The target is a YHS domain-containing protein from Flavobacteriaceae.

Target sequence: MNRIDTKICPTCGCSLVRLGLKNNSTTQIKYQKQSYSFCCSGCAKLFNDNPEKYIQEINDVVVCPVCLAEKNINQTVGVKYNDIEIPFCRCPHCVSEFQDKPQYYIDRLAGKVEYNGLFNNLCC

Starting binder sequence: NSKREEAIRLILRIVREAEEAGLSEDEIWELLMKFADEIVREYGISPKEFYHIAKRAMRVGDEEELLEIFGQ

The predicted pose of the binder on its target:
């Protein structure tokens, strides 16, 4: 079962897409053969001081493709799309909205489409 | 900026008091969202800054770390 690769800063737990950060403008650190991306240099510095702490804290965190909320995976509803398990927050509007234009939200979650929304829908 | 620092300290205080009261992470987030518009307006930070600060405060309790990341 495939999952959409999206970037979460391990230090702050924020989706980089939700913060409006472009894929080619983020700091990256390789740790134990894994690449991690950060929202800012401060978060990267803190990660370097204690990488295992932050990795453990985001281990089961996923991002809803519509509202961009970061959730523990056991607090999401999984829906399959083209053999990909896609996690959604438990808001039924997010699933419906995704199904209306699924490729747009997949592209946005992957960082291919820029997100410029304000932080006005905090509940999802 | 002293207003930004005040916002950071207020958000952290809200988080720590909520944790001492036994609120879950989801409950703390809901509590922070009740104050979001007021804090954004009163302290002159952007909604994205509020979001970023709030998320980090729930993962890191050290005021010095928050001020280093978000203080300008």

All structures and binding effects described here are computed predictions, not measurements.

Round 1 makes three changes in helix 3 of the starting binder, which serves as the first reference: Y51L, R56N and R59N. Y51 rests against target C14, R18 and L19 and hydrogen-bonds to E70. Both arginines hydrogen-bond to the target backbone at T11, and R59 also forms a salt bridge with target E57. The combination is predicted to reduce affinity and is discarded. No reliable bound structure emerges, but leucine has no hydroxyl, and asparagine probably lacks the reach and charge to replace arginine.

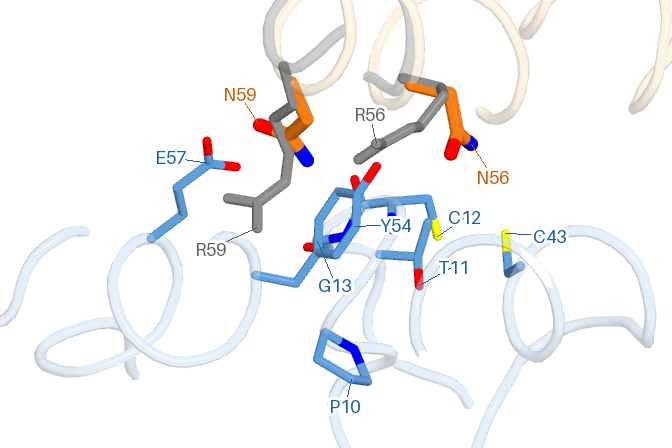
R56N and R59N overlaid on the reference pose near target T11, Y54 and E57, with old side chains gray, new ones orange and target residues blue. These views use one predicted model apiece and draw its polar contacts as dashes; the text goes by what most predictions agree on, which may be fewer bonds.

Round 2 tests A54S, at a helix 3 position with no stable target contact. The computed effect is favorable for binding, and the variant becomes the reference. Serine makes no stable contact either. Elsewhere, binder D26 and E65 gain salt bridges to target K71 and K53, while binder R59 loses its bridge to target E57. A small shift in seating may be responsible, though local contacts offer no explanation.

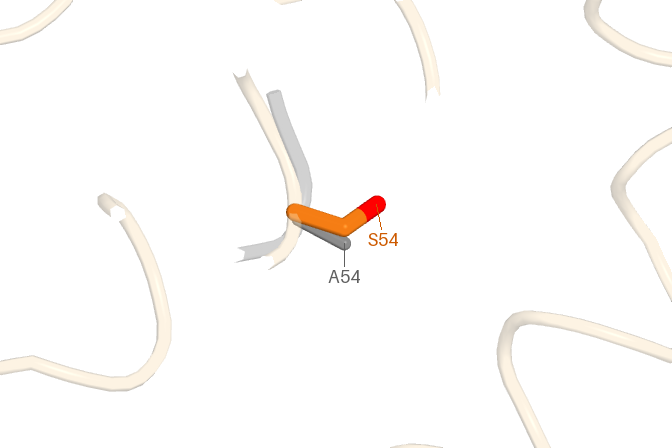
A54S in the binder, with no target residue near enough to draw.

Round 3 introduces H52Y in helix 3, where the histidine lies against target C14, L19 and C39. With H52Y in place, the binder is predicted to fall far below the reference, so histidine stays. The variant cannot be placed reliably on the target. The larger, rigid tyrosine ring may not fit this mostly nonpolar patch.

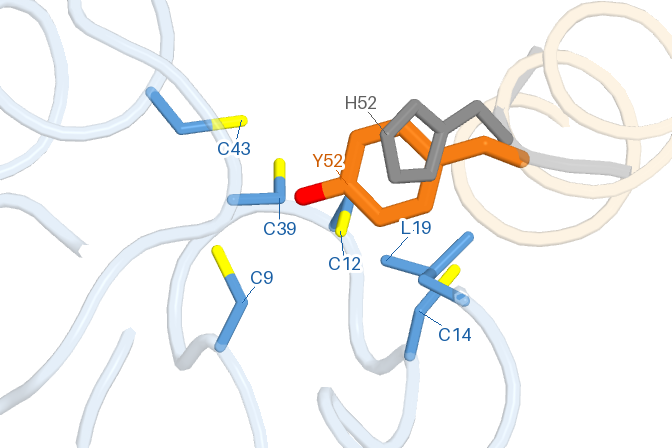
H52Y overlaid on the reference pose near target C14, L19 and C39.

Round 4 combines E30R, K48M and E68R, in helices 2, 3 and 4. E30 has no lasting target contact, K48 touches target L19 and hydrogen-bonds to its backbone, and E68 pairs with target K45 while lying against L46 and near D49. The set is modelled as affinity-reducing and is dropped. R30 and M48 only graze the target, R68 pairs with target D49, and binder R56 leaves target C12. The lost backbone bond may contribute, but no change is isolated.

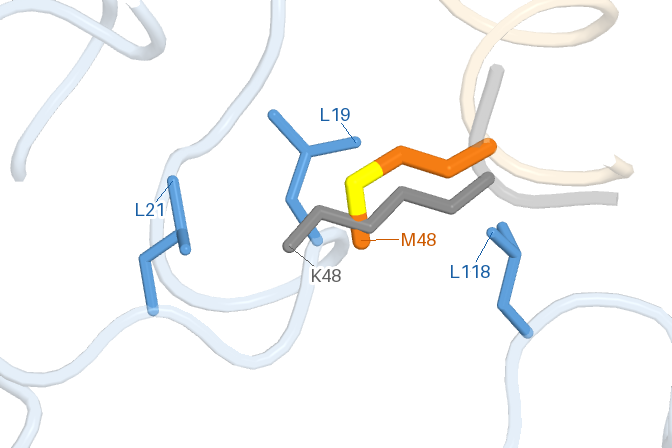
K48M beside target L19, L21 and L118.

Round 5 makes D26S in helix 2, where the aspartate forms a salt bridge with target K71. The predicted effect is unfavorable for binding, and D26 is retained. Serine finds no steady partner, and the contacts of binder R56 and R59 rearrange. A short, neutral side chain probably cannot replace the attraction between carboxylate and lysine.

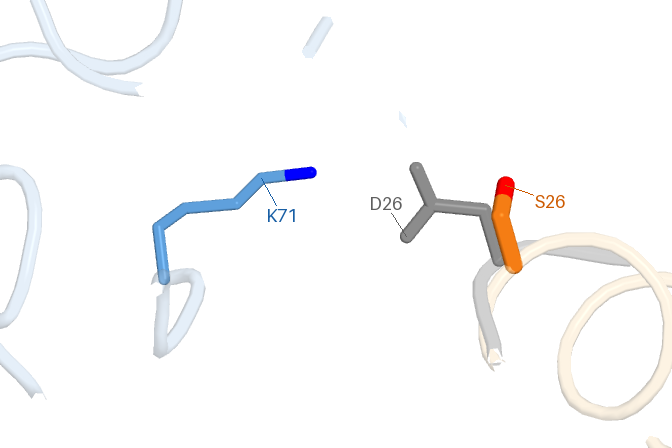
D26S beside target K71.

Round 6 brings together H52M, V60G and L66I. H52 contacts target C14, L19 and C39, loop residue V60 brushes target K53 and E57, and L66 in helix 4 has no stable target contact. With these changes, the binder is predicted to outperform the reference, and all three are carried forward. M52 keeps the histidine's partners, binder Y51 gains a hydrogen bond to target R18, and binder I69 reaches target G42. Flexible, nonpolar methionine plausibly suits the cysteine and leucine surface, although the other two changes may share the credit.

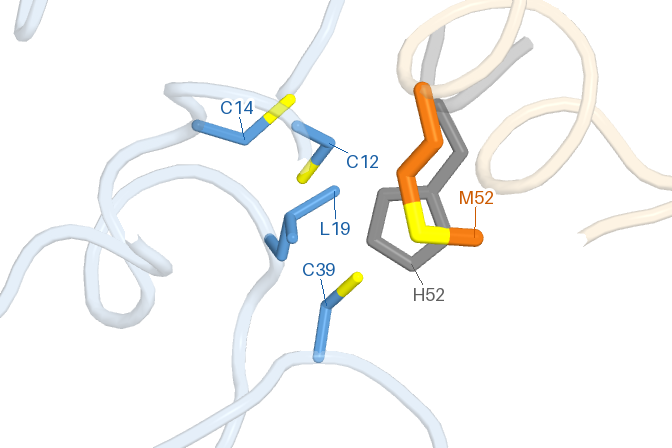
H52M among target C12, C14, L19 and C39.

Round 7 tests M33I, K55I and E65M. M33 in helix 2 touches target F119, and K55 in helix 3 touches target C14 and pairs with E70. E65 in helix 4 lies against target L46 and Y54, hydrogen-bonds to that tyrosine and pairs with K53. The variant is computed to reduce affinity sharply and is set aside. I33 now meets target L122, I55 meets target G13 and C14, and M65 keeps only packing against target Y54. Losing two salt bridges and a hydrogen bond at these positions likely outweighs the new nonpolar contacts.

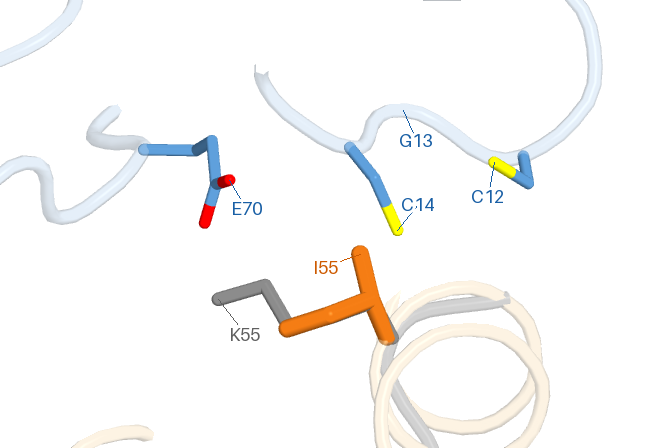
K55I near target G13, C14 and E70.

Round 8 applies R59G, E65L and I69V. R59 touches target G13 and bonds to the backbone of E57, E65 engages target L46, K53 and Y54, and I69 in helix 4 covers target G42, C43 and L46. The expected effect on binding is strongly unfavorable, and the reference stands. The model gives no dependable binding geometry. Removing two polar anchors while shortening a nonpolar side chain may leave too little to hold helices 3 and 4 on the target.

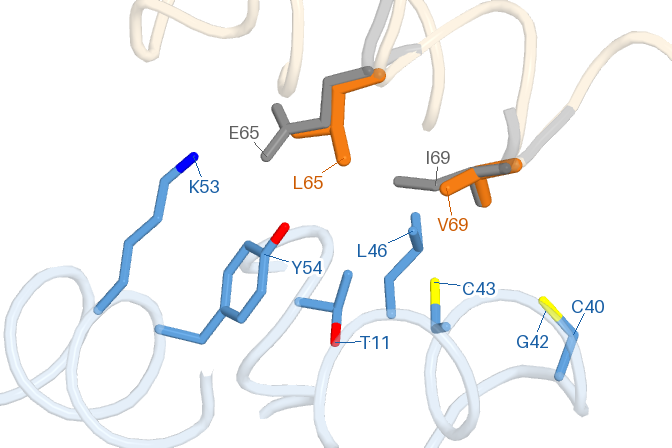
I69V and E65L near target C43, L46, K53 and Y54.

Round 9 makes E65Y alone, replacing the glutamate that contacts target L46, K53 and Y54. With E65Y in place, the binder is predicted to underperform the reference by a wide margin, so E65 stays. Tyrosine preserves the packing and the hydrogen bond to target Y54, but not the salt bridge to K53. Binder Y51 also loses its bond to target R18, and binder I69 leaves target C43. The negative charge therefore seems important, though the ring's bulk may also disturb the fit.

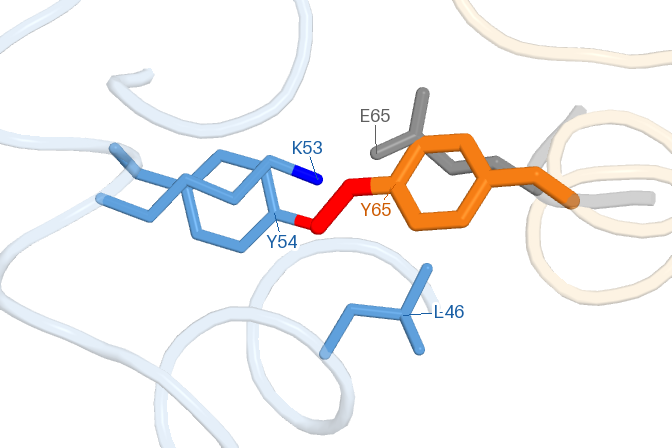
E65Y beside target L46, K53 and Y54.

Round 10 changes helix 3 with Y51F, R56M and R59P. Y51 lies among target C14, L19, L118 and F119 and hydrogen-bonds to R18 and E70. R56 bonds to the target T11 backbone and pairs with E57, whose backbone accepts a bond from binder R59. The combination is predicted to be strongly affinity-reducing and is discarded. Its contacts cannot be assigned with confidence. None of the new side chains can make the former hydrogen bonds, and proline may also distort the helix.

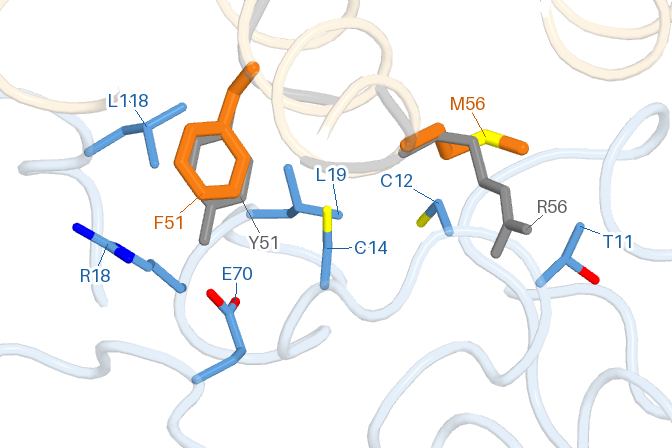
Y51F and R56M overlaid on the reference pose near target T11, R18 and E70.

Round 11 introduces E68R, I69M and G71Q near the binder's C-terminus. E68 pairs with target K45 but sits close to the like-charged D49, I69 touches target G42, C43 and L46, and loop residue G71 has no steady partner. The computed effect is favorable for binding, and this variant becomes the reference. R68 lies against target L46 and pairs with D49, M69 contacts target C43 and L46, and Q71 grazes target G42. Turning repulsion into attraction at D49 may help, but E68R also appears in the losing set of round 4, so it does not guarantee a gain.

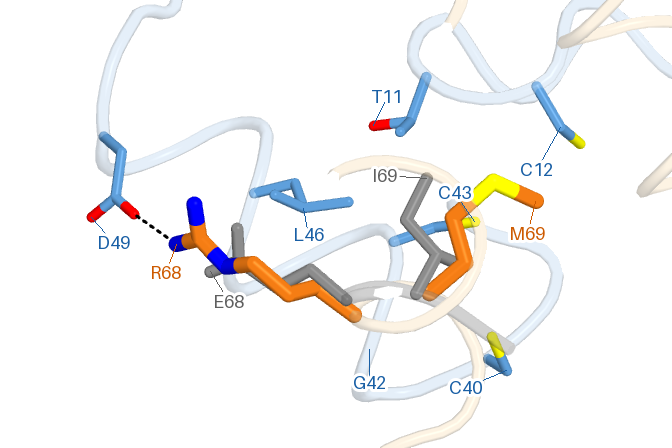
I69M and E68R near target C43, L46 and D49.

Round 12 combines E25D, K48M and Q72N. E25 in helix 2 has no stable target contact, K48 rests on target L19, and the terminal Q72 hydrogen-bonds to target S41. With these in place, the binder roughly matches the reference in predicted binding, and the changes are not adopted. D25 remains unengaged, M48 spreads over target L19, L21 and C39, and N72 only skims target K45. Added packing may offset the lost hydrogen bond.

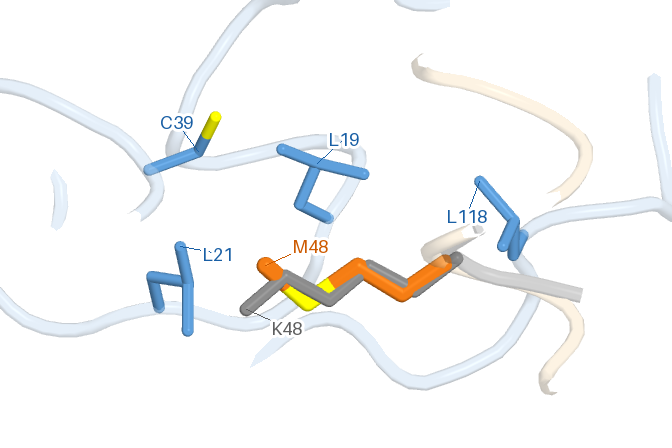
K48M beside target L19, L21 and C39.

Round 13 makes M33A, K48A and R56A. M33 contacts target F119, K48 contacts target L19, and R56 engages target T11, C12 and E57. The variant is modelled as affinity-reducing and is dropped. Each alanine makes only glancing contact, and binder Y51 and E65 lose some packing. Methyl groups are probably too short to span these gaps, and new contacts from binder P47 and K55 apparently do not compensate.

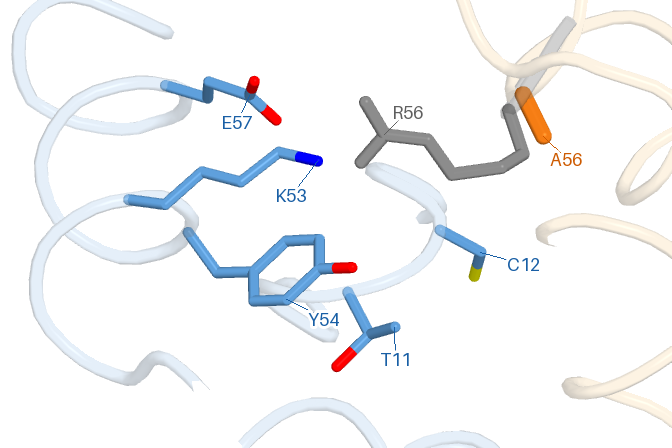
R56A near target T11, C12 and E57.

Round 14 tests R59K, R68H and M69W. R59 touches target G13 and holds E57 by both a salt bridge and a backbone hydrogen bond. R68 engages target L46 and D49, and M69 lies on target C43 and L46. The predicted effect is strongly unfavorable for binding, leaving the reference unchanged. K59 keeps the salt bridge without the backbone bond, H68 loses target D49, and W69 adds target C12, while binder M52 and E65 lose packing. Weaker polar anchoring and crowding by tryptophan are both plausible causes.

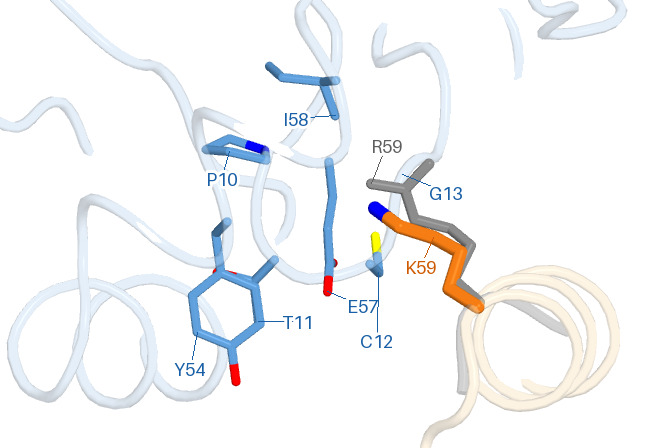
R59K near target G13, E57 and I58.

Round 15 applies R56H, E65R and R68P. Among their other contacts, the old residues form salt bridges with target E57, K53 and D49, respectively. With these changes, the binder is expected to trail the reference by a large margin, and none is kept. All three bridges disappear: H56 touches only target C12, R65 only target L46, and P68 nothing consistently. Binder M69 also loses its packing. Arginine may be repelled by target K53, and proline probably disrupts helix 4.

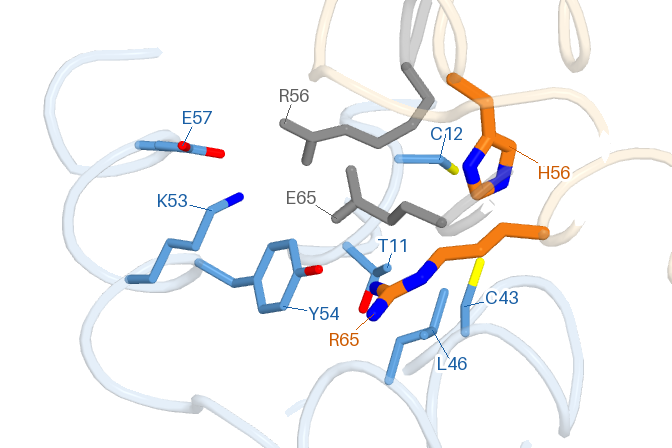
R56H and E65R near target C12, L46, K53 and E57.

Round 16 introduces P47L, R56K and R68K. P47 in helix 3 rests on target F119, R56 engages target T11, C12 and E57, and R68 engages target L46 and D49. The set is predicted to lower affinity and is discarded. L47 still touches target F119, but binder M33, A36 and F50 no longer do. K56 keeps its polar bonds but loses target C12, and K68 loses target D49. Leucine may displace its neighbors, and preserving charge seems insufficient to reproduce arginine's contacts.

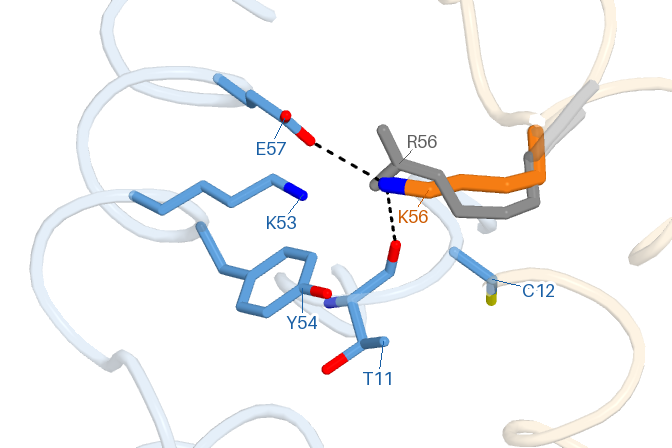
R56K near target T11, C12 and E57.

Round 17 combines M52H, R68K and M69I, restoring two starting residues. M52 contacts target C14, L19 and C39, R68 contacts target L46 and D49, and M69 contacts target C43 and L46. The computed effect on binding is strongly unfavorable, and the reference holds. H52 shifts to target C12, C39 and C43, K68 has no lasting contact, and I69 keeps the methionine's partners. The loss may stem from positions 52 and 68, though their effects are not separated.

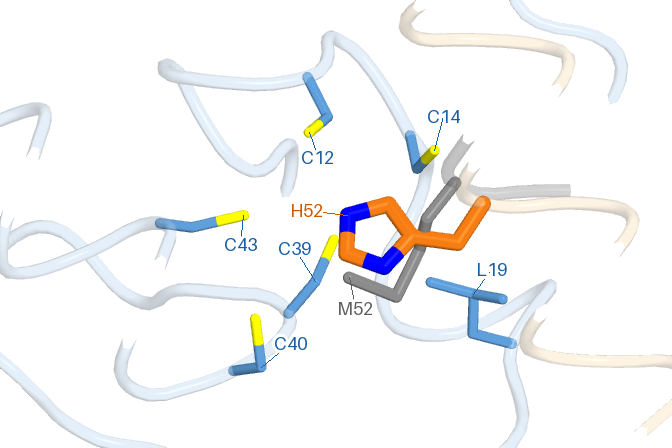
M52H among target C12, C14, L19, C39 and C43.

Round 18 makes Y51L, E65M and Q72Y. Y51 lies against target C14, R18, L19 and L118 and hydrogen-bonds to R18 and E70. E65 engages target L46, K53 and Y54, and Q72 bonds to target S41. With these in place, the binder is predicted to underperform the reference, which is retained. L51 touches only target L19 and M65 only target Y54, while Y72 packs and hydrogen-bonds with target S41 and K45. The terminal gains apparently cannot repay the losses at the other two positions.

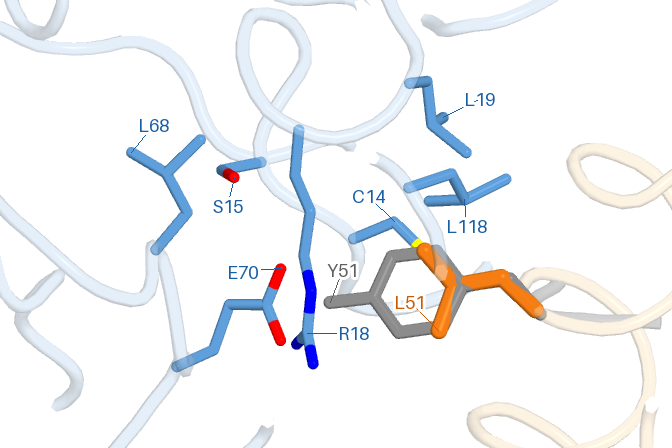
Y51L near target C14, R18, L19 and E70.

The best design overall comes from round 11 and carries H52M, A54S, V60G, L66I, E68R, I69M and G71Q. It is predicted to bind far better than the starting binder, with a confidently modelled interface.

Final binder sequence: NSKREEAIRLILRIVREAEEAGLSEDEIWELLMKFADEIVREYGISPKEFYMISKRAMRGGDEEEILRMFQQ

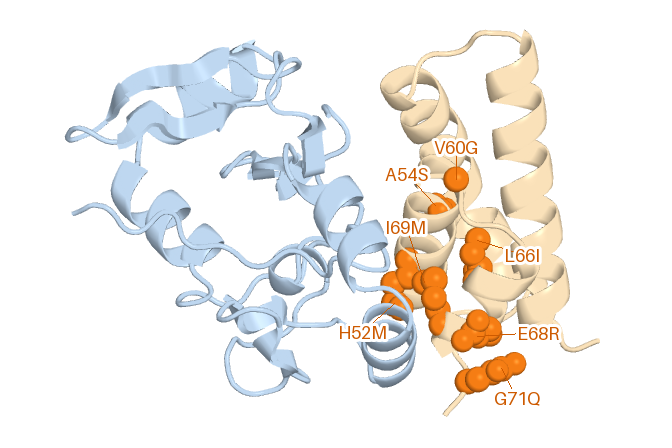
The whole final complex, with the target pale blue, the binder pale orange and side chains that differ from the start as orange spheres.

For this target, the predictions favor nonpolar packing surrounded by matched charges, carried mainly by binder helices 3 and 4. Helix 3 does best with tyrosine at 51, bonding to target R18 and E70, and methionine at 52, against target C14, L19 and C39. It also uses lysine at 55 for target E70, and arginines at 56 and 59 for target E57 and the nearby T11 to G13 loop. Serine is preferred to alanine at 54, for reasons the contacts leave unclear. Helix 4 does best with glutamate at 65 for target K53 and Y54, arginine at 68 for target D49, and methionine at 69 over target C43 and L46. An acid at binder position 26 pairs with target K71, while binder M33, A36, P47 and F50 gather around target F119.

The evidence is most direct at binder positions 26, 52, 54 and 65, each tested with a single change; the other preferences are inferred from combinations. The predictions argue against removing the acids at 26 and 65, placing tyrosine at 52, shortening the side chains at 51, 56 and 59, or introducing proline into the contact helices.